# Side-chain chemistry at an antibody interface with an XRE-family domain

Binding a charged surface means displacing water from groups that are well solvated already, so a binder must offer them new polar partners while covering the nonpolar atoms between them. The helix-turn-helix domain of an XRE-family DNA-binding transcriptional regulator from Flavobacteriaceae poses this problem at a site where acidic, basic and hydrophobic side chains mingle on helices and loops.

Target sequence: MFFVDFCSMSRTRKNPIPEIVVLFGKRIKELRLERKMSQMDVGAALGIDRENIRKYEKGLQEPKLSTIIKFAELFEVDFEKLVSNS

Starting antibody Fv: VH: QVQLVQSGAEVKKPGASVKVSCRASGYNFDTSPISWVRQAPGQGLEWMGWIMPGEGVTDYSQKLQGRVTMTTDTSTNTVYMELRTLQSDDTAVYYCARLGGNTRPGNLDRGLAVWGQGTTVTVSS VL: DVVMTQSPLSLPVTLGQPASISCRSSQSLVDSRGNSYLNWFQQGPGQSPRRLIYKASNRASGVPDRFSGSGSGTDFTLKISRVEAEDVGVYYCMQDLGSRDTFGGGTKVEIK

This is the structural model for those sequences.
């Protein structure tokens, strides 16, 4: 796991986006595309607006625990796969 | 009613390129991938790859990687498949097909649910 | 790549009799929930393929109930309970477990 350079993350009024949120986004995107699903397909399956799916994938929005569980159930993977640093 | 209508037959020389179109209607074009499958004369079906409309994300068969490019035009609901550096063994009927798609956990339909009519591409010197 | 093997290569049948086609994959097509990602298609003479079965046993819309799919993991079967004249053609299995699909070599079904 790479540590993010403090200087590259520190220039906003908000806390920097946690690395795990970015990794989560990459993982759900990979899982979605492996299954040949559009963002709209995922949104419809989870009851989540497509724009929010896009934000999760880009690391622009941190998911609630309940949202992570929905993704794990949809993609049929263990919760750990989505939230692990490894 | 979902329909996939493909462009007409092509005759090409070795080394040329061909670009086949597939126009989709009867569903939201952005919601399902389009796959391409070809069939050489007297042979079986060969999967070529797929494209996710809107996003433009693709995956191609290992055999064709580097020679095939798929693109979309969302204003006309059309997918294009371009195959470059044609050889005689690229002579085939080329089909587009739409995936079934599913919106519920455990009911994913990744299969090729709807097929186009096919486009014959003949590569001869 | 996942290799799909069909048998037999050619299957002569009598109208009204059952027919059975086998498909085997080089690796399991089962996901963690027990779904098998295996499709069956039929291609009549001079026609585009049409889908018969998806996820091993689900009939596609408009497919007659004389067609059924079974099997799990690596071994799959397509059955036609009573062959009709319109059933002639080549049948293909296809795996769609991951991002890249592969077809079986085909089974030609012909009358007599």
């Amino acid at each position: 796991m790479f540590f993010v350079d403090f200087c590259s993350m520190s220039r906003t009024r908000k806390n920097p986006i946690p690395e795990i949120v970015v990794l989560f986004g990459k993982r759900i995107k990979e899982l979605r595309l492996e299954r040949k699903m559009s963002q709209m397909d995922v949104g419809a399956a989870l009851g989540i607006d497509r724009e929010n799916i896009r934000k999760y994938e880009k690391g622009l929005q941190e998911p609630k625990l309940s949202t992570i569980i929905k993704f794990a159930e949809l993609f049929e993977v263990d919760f750990e796969k989505l939230v692990s640093n490894s | 009613q979902v329909q996939l209508v493909q462009s007409g037959a092509e005759v090409k020389k070795p080394g040329a390129s061909v670009k086949v179109s597939c126009r989709a209607s009867g569903y939201n074009f952005d919601t399902s991938p389009i796959s391409w499958v070809r069939q050489a004369p007297g042979q079986g079906l060969e999967w070529m790859g797929w494209i996710m409309p809107g996003e433009g994300v693709t995956d191609y068969s290992q055999k064709l990687q580097g020679r095939v490019t798929m693109t979309t035009d969302t204003s006309t609901n059309t997918v294009y498949m371009e195959l470059r550096t044609l050889q005689s063994d690229d002579t085939a009927v080329y089909y587009c097909a739409r995936l079934g798609g599913n919106t519920r956990p455990g009911n994913l339909d990744r299969g090729l649910a709807v097929w186009g009519q096919g486009t014959t591409v003949t590569v001869s010197s | 790549d996942v290799v799909m093997t069909q048998s037999p290569l050619s299957l002569p049948v009598t109208l009204g009799q059952p027919a059975s086609i086998s498909c085997r994959s080089s690796q399991s097509l089962v996901d963690s929930r027990g779904n098998s990602y295996l499709n069956w298609f039929q291609q009549g003479p001079g026609q585009s393929p049409r889908r018969l079965i998806y996820k091993a046993s689900n009939r596609a819309s408009g497919v007659p109930d004389r067609f059924s799919g079974s099997g799990s993991g690596t071994d799959f079967t397509l059955k036609i309970s009573r062959v009709e004249a319109e059933d002639v053609g080549v049948y293909y299995c296809m795996q769609d477990l991951g991002s890249r699909d592969t077809f079986g070599g085909g089974t030609k079904v012909e009358i007599k």

All structures and binding effects here are computed estimates that await experimental confirmation. Numbering is sequential along each chain; binder residues carry VH or VL, and unprefixed residues belong to the target. Each step is compared with the reference, the best design so far.

## 1. VH P33->L

VH P33, in CDR-H1, only grazes K36. With leucine the design ranks about the same, and the reference stands. The new side chain does rest against K36, but this contact alone seems to add little.

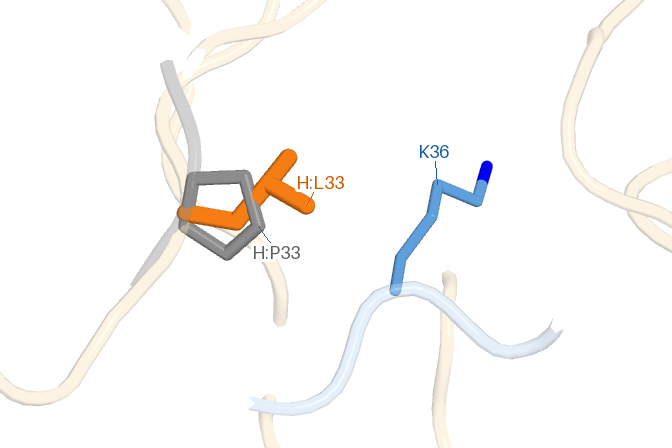
VH P33->L beside K36, with the old side chain gray, the new one orange and the target blue. These views use one predicted model apiece and draw its polar contacts as dashes; the text counts only contacts that most of the models share.

## 2. VH D30->N

VH D30, also in CDR-H1, has no stable target contact. Its substitution is predicted to be harmless, but brings no gain and is not kept. Asparagine merely brushes S38, suggesting that charge matters little here.

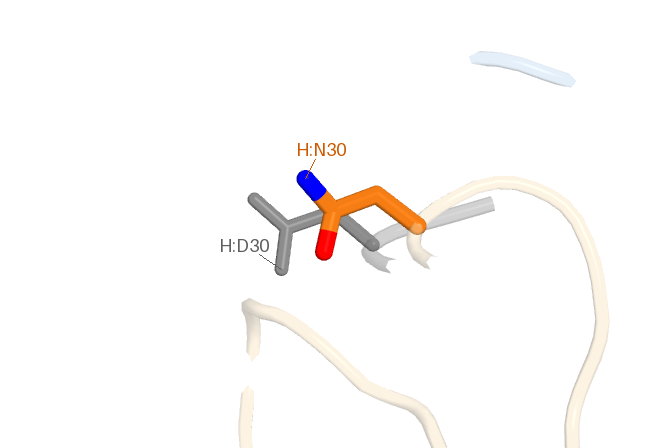
VH D30->N, with no target residue near enough to draw.

## 3. VL R33->N

In CDR-L1, VL R33 lies against E76, forms a salt bridge with it and hydrogen-bonds to the E73 backbone. The modelled interaction is essentially unchanged, so arginine stays. Asparagine hydrogen-bonds to E76, which may offset the lost ion pair; elsewhere, VH T31 leaves M40.

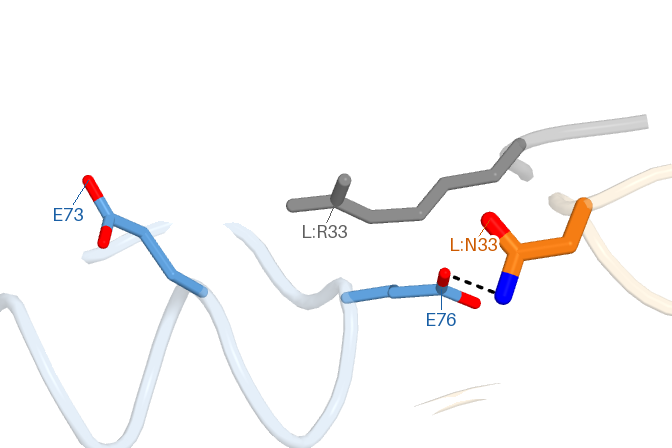
VL R33->N with E73 and E76.

## 4. VH T31->V + VL S99->D

VH T31 in CDR-H1 sits against M40, while VL S99 in CDR-L3 lightly touches E34 and K36. The pair ranks lower and is dropped. No reliable pose emerges: aspartate may be repelled by E34, but losing the threonine hydroxyl could also matter.

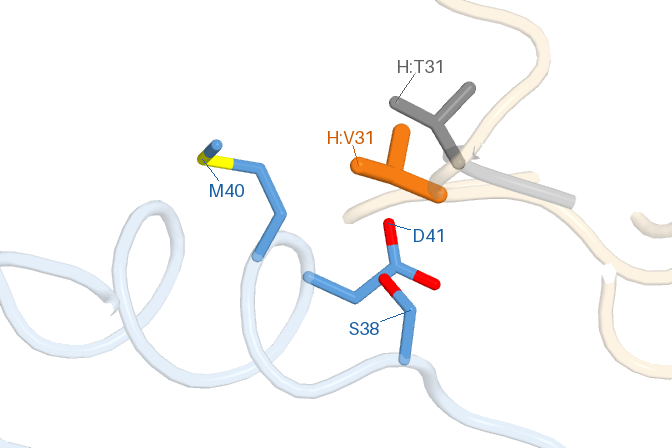
VH T31->V with S38, M40 and D41.

## 5. VH E55->T + VL G98->R

VH E55 in CDR-H2 forms a salt bridge with R32, and VL G98 in CDR-L3 skims E34 and K36. By the model, this variant is far less likely to bind, and it is discarded. Its placement is uncertain. Removing an ion pair and crowding a large cation near K36 are both plausible costs.

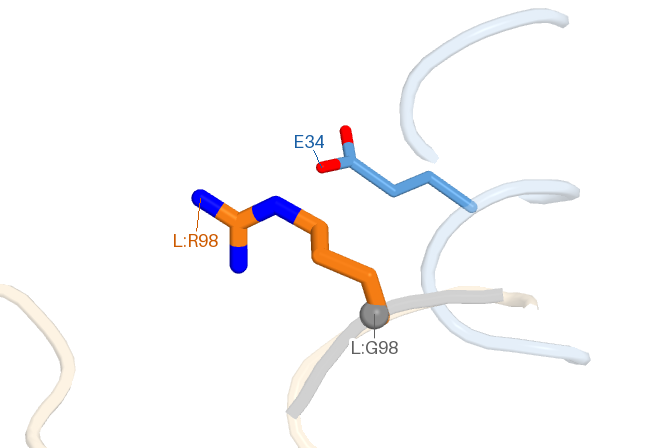
VL G98->R near E34, with the variant superposed on the reference pose.

## 6. VH E55->N

This step replaces only VH E55, the partner of R32. The design is predicted to bind more weakly, so glutamate remains. Although no dependable pose is available, both neutral replacements occur in poorer designs, which suggests that the negative charge matters.

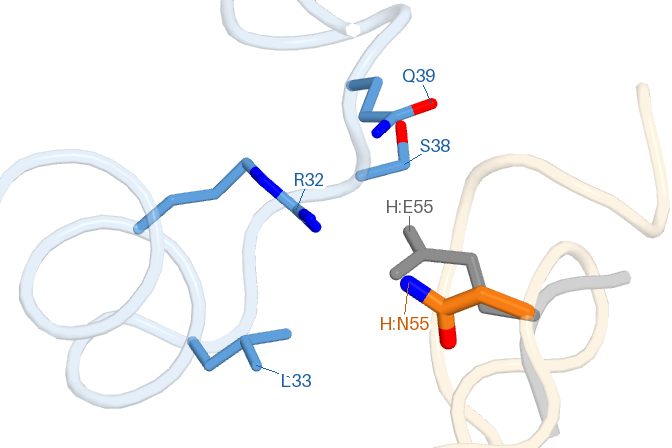
VH E55->N superposed on the reference pose, with R32, L33, S38 and Q39.

## 7. VH T103->M

VH T103, in CDR-H3, makes no persistent contact in the reference. Methionine leaves the ranking about level and is not adopted. It reaches M37, but the cost of ordering a flexible side chain may cancel the benefit.

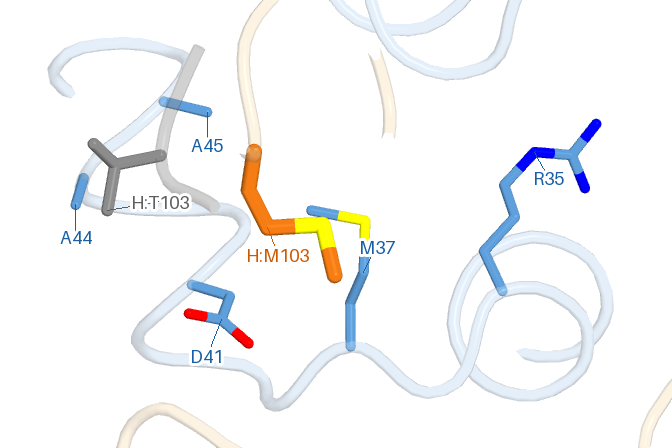
VH T103->M with R35, M37, D41, A44 and A45.

## 8. VH T103->F + VH R110->S

The unengaged VH T103 now changes together with VH R110, a CDR-H3 residue that lies along R35 despite their like charges. The modelled interaction gets weaker, and the reference is retained. Without a trustworthy pose, the cause is unresolved. Any relief from repulsion may be outweighed by lost arginine packing or a poorly fitting ring.

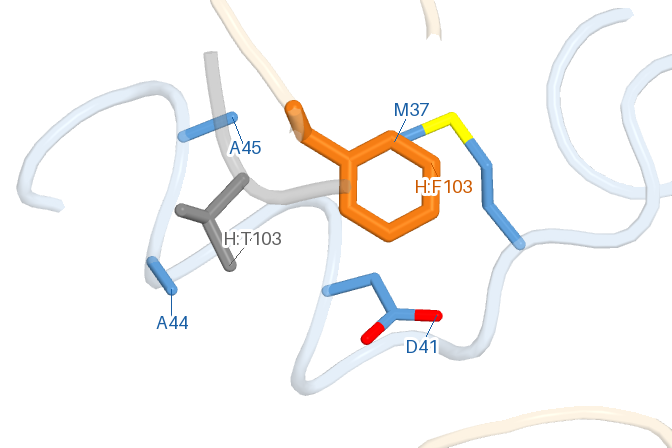
VH T103->F with M37, D41, A44 and A45.

## 9. VH L99->T

VH L99, at the start of CDR-H3, presses against K36. With threonine the design is predicted to bind more tightly and becomes the reference. VH T99 has no steady contact itself, but VL S99 now packs against E34. A smaller, polar residue may let the surrounding loops settle around the lysine, though the contacts do not establish this.

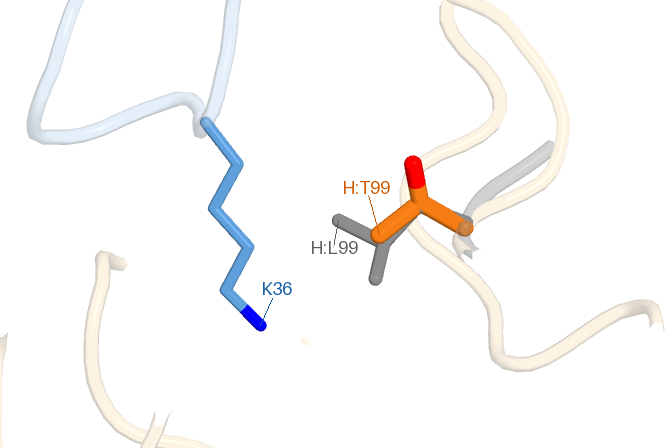
VH L99->T beside K36.

## 10. VH P33->E + VH R104->D

In the new reference, VH P33 rests on K36, while VH R104 in CDR-H3 has no regular partner. These substitutions are predicted to be very harmful and are set aside. The complex cannot be placed with confidence. Burying a carboxylate, or reversing a charge in a loop near D41, could be responsible; a nearby lysine does not guarantee that added acids help.

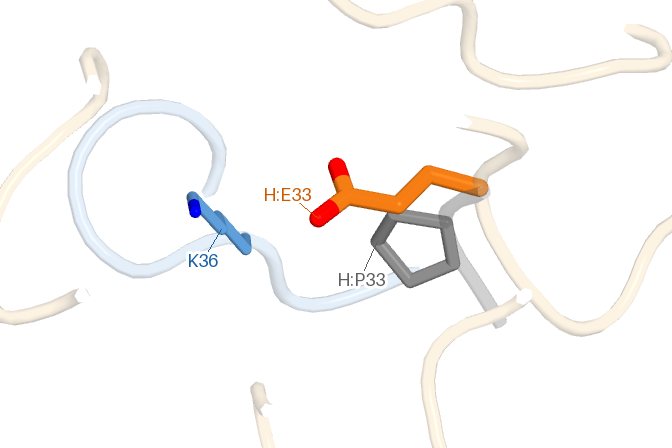
VH P33->E beside K36.

## 11. VH T31->K + VH W50->D

VH T31 now makes only glancing contact with S38 and D41, whereas VH W50 in CDR-H2 lies against K36. The variant ranks far lower and is not kept. No convincing pose results. Losing the aromatic surface along the lysine's hydrocarbon stem is a reasonable explanation, but the added VH K31 may contribute.

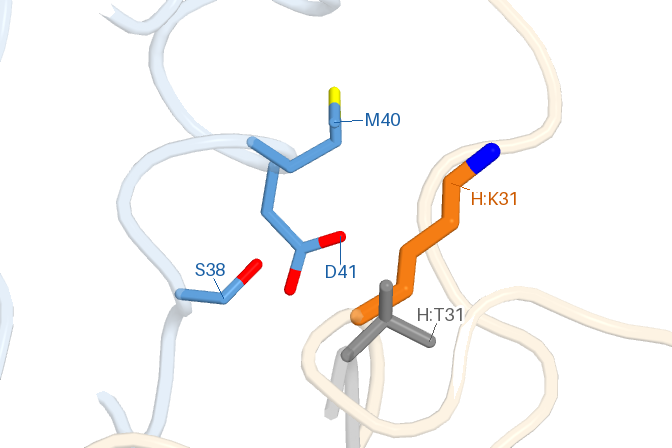
VH T31->K with S38, M40 and D41.

## 12. VH P33->S + VL R33->Y

VH P33 contacts K36, and VL R33 engages E76 and the E73 backbone. Predicted binding weakens, leaving the reference in place. In a shifted pose, serine hydrogen-bonds to the K36 backbone, while tyrosine lies on V77 and D78 and bonds to the D78 backbone. VH L108 loses M37 and VL S99 loses its backbone hydrogen bond with E34. These losses may outweigh both the new bonds and the separation of VL D31 from the like-charged E76.

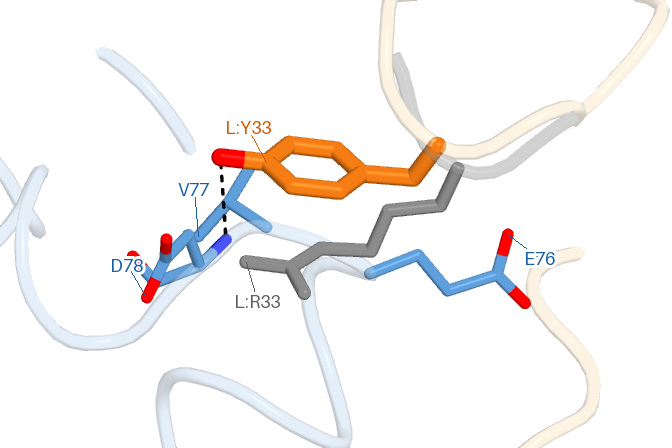
VL R33->Y with E76, V77 and D78, the reference binder superposed on the variant's pose.

## 13. VL R33->Y

Here tyrosine alone replaces the arginine that holds E76 and the E73 backbone. By the model, the design is less likely to bind, and it is dropped. The ring touches E76 without either polar interaction, and VH P105 loses A45. Since asparagine is tolerated, the likely fault is a bulky ring that offers E76 no polar partner. This substitution could also account for the decline in step 12.

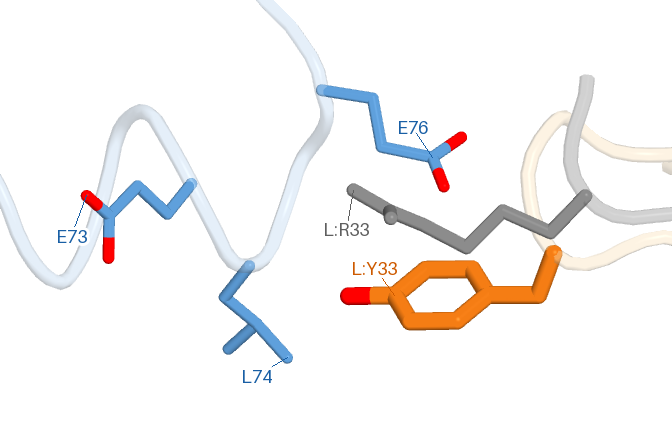
VL R33->Y with E73, L74 and E76, the reference binder superposed on the variant's pose.

## 14. VH P33->L + VH L108->Y

VH P33 sits on K36, and VH L108 in CDR-H3 on M37. The modelled interaction gets stronger, and both substitutions enter the reference. Leucine keeps the K36 contact, while tyrosine covers K36, M37 and D41 and hydrogen-bonds to D41 and the K36 backbone.

Elsewhere, the backbones of VH D30 and VH S32 bond to S38 and D41 respectively, and VH M52 reaches the target's L33. VH P105 leaves A45, and VL R33 gives up its bonds to E73 and E76. Tyrosine's blend of packing and hydrogen bonding is the likelier source of the gain, since leucine alone is neutral in step 1, but that comparison uses an earlier reference.

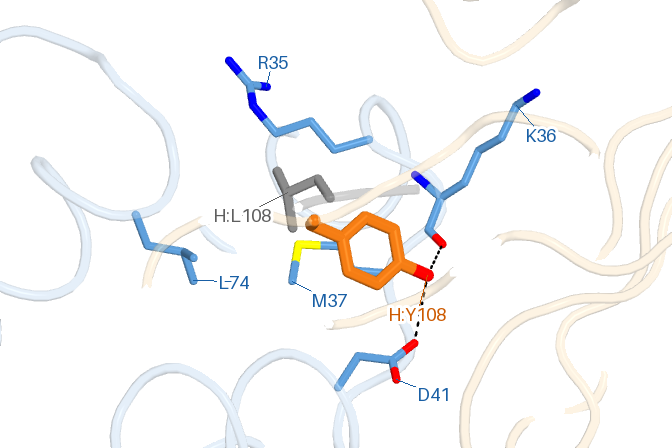
VH L108->Y with R35, K36, M37, D41 and L74.

## 15. VL S36->N + VL A60->D

Neither VL S36 in CDR-L1 nor VL A60 in CDR-L2 has a lasting target contact. Predicted binding is about the same, and the pair is not carried forward. The new side chains are equally unengaged, which probably explains the result.

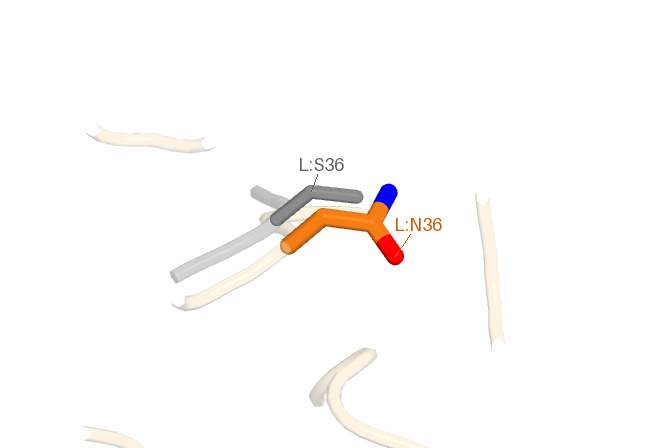
VL S36->N, with no target residue near enough to draw.

## 16. VH S32->H + VL A60->D

VH S32 in CDR-H1 hydrogen-bonds to D41 through its backbone, while VL A60 has no target partner. This design ranks higher and becomes the reference. Neither new residue holds the target, but the pose shifts: VH T103 now packs against M37 and S38 and makes a backbone-to-backbone hydrogen bond with S38. Meanwhile VH D30 releases S38, VH T31 releases M40 and VH M52 releases the target's L33. Given step 15, an indirect effect of histidine seems likelier than one of aspartate, although neither is tested alone.

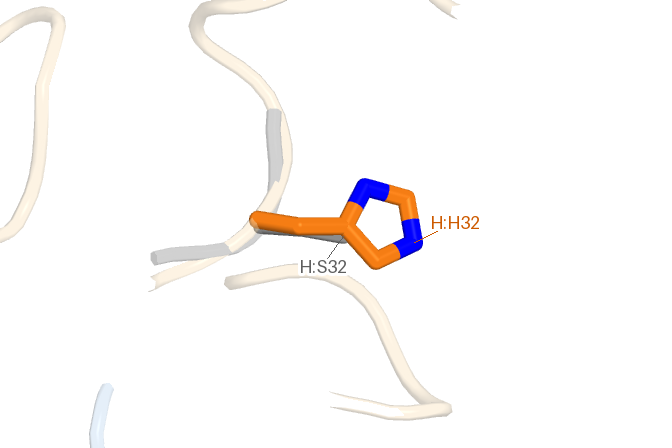
VH S32->H, the earlier binder superposed on the variant's pose, with no target residue near enough to draw.

## What the predictions favor at this site

The best design comes from step 16 and ranks far higher than the start. It carries VH S32->H + VH P33->L + VH L99->T + VH L108->Y + VL A60->D.

Final sequence: VH: QVQLVQSGAEVKKPGASVKVSCRASGYNFDTHLISWVRQAPGQGLEWMGWIMPGEGVTDYSQKLQGRVTMTTDTSTNTVYMELRTLQSDDTAVYYCARTGGNTRPGNYDRGLAVWGQGTTVTVSS VL: DVVMTQSPLSLPVTLGQPASISCRSSQSLVDSRGNSYLNWFQQGPGQSPRRLIYKASNRDSGVPDRFSGSGSGTDFTLKISRVEAEDVGVYYCMQDLGSRDTFGGGTKVEIK

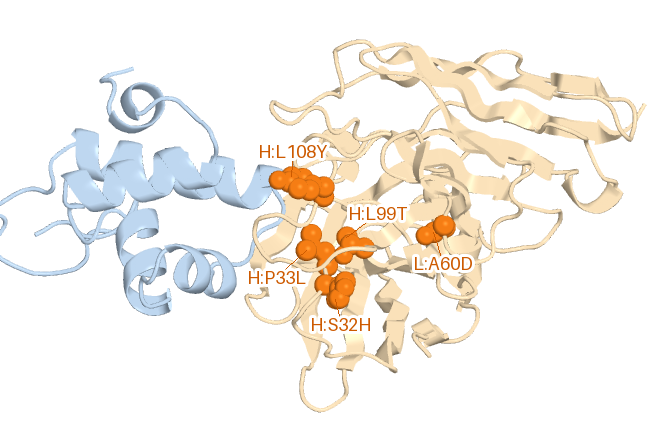
The final complex, with the target pale blue, the binder pale orange and side chains that differ from the start as orange spheres.

The predictions favor enclosing K36 with hydrophobic side chains, here VH L33, VH W50 and VH M52, while VL D101 and the VL G98 backbone supply polar partners. They also favor an acid at VH 55 to pair with R32, and arginine or asparagine at VL 33 to meet E76.

CDR-H3 covers the adjoining surface: VH T103 hydrogen-bonds to S38 and D41, VH P105 lies across M37, D41, A45 and L74, and VH R110 packs along R35 and K36 while bonding to the E34 backbone. Threonine is preferred to leucine at VH 99. VH Y108 and VH H32 each arrive in a favorable pair, but neither is a steady contact in the final pose, so their roles there may be indirect.

The clearest things to avoid are neutralizing VH 55 and placing tyrosine at VL 33. Paired substitutions argue more tentatively against removing VH W50 or VH R110 and against adding charges around the K36 loop. Overall, the model prefers nonpolar packing around this lysine, bordered by well-placed hydrogen bonds and salt bridges.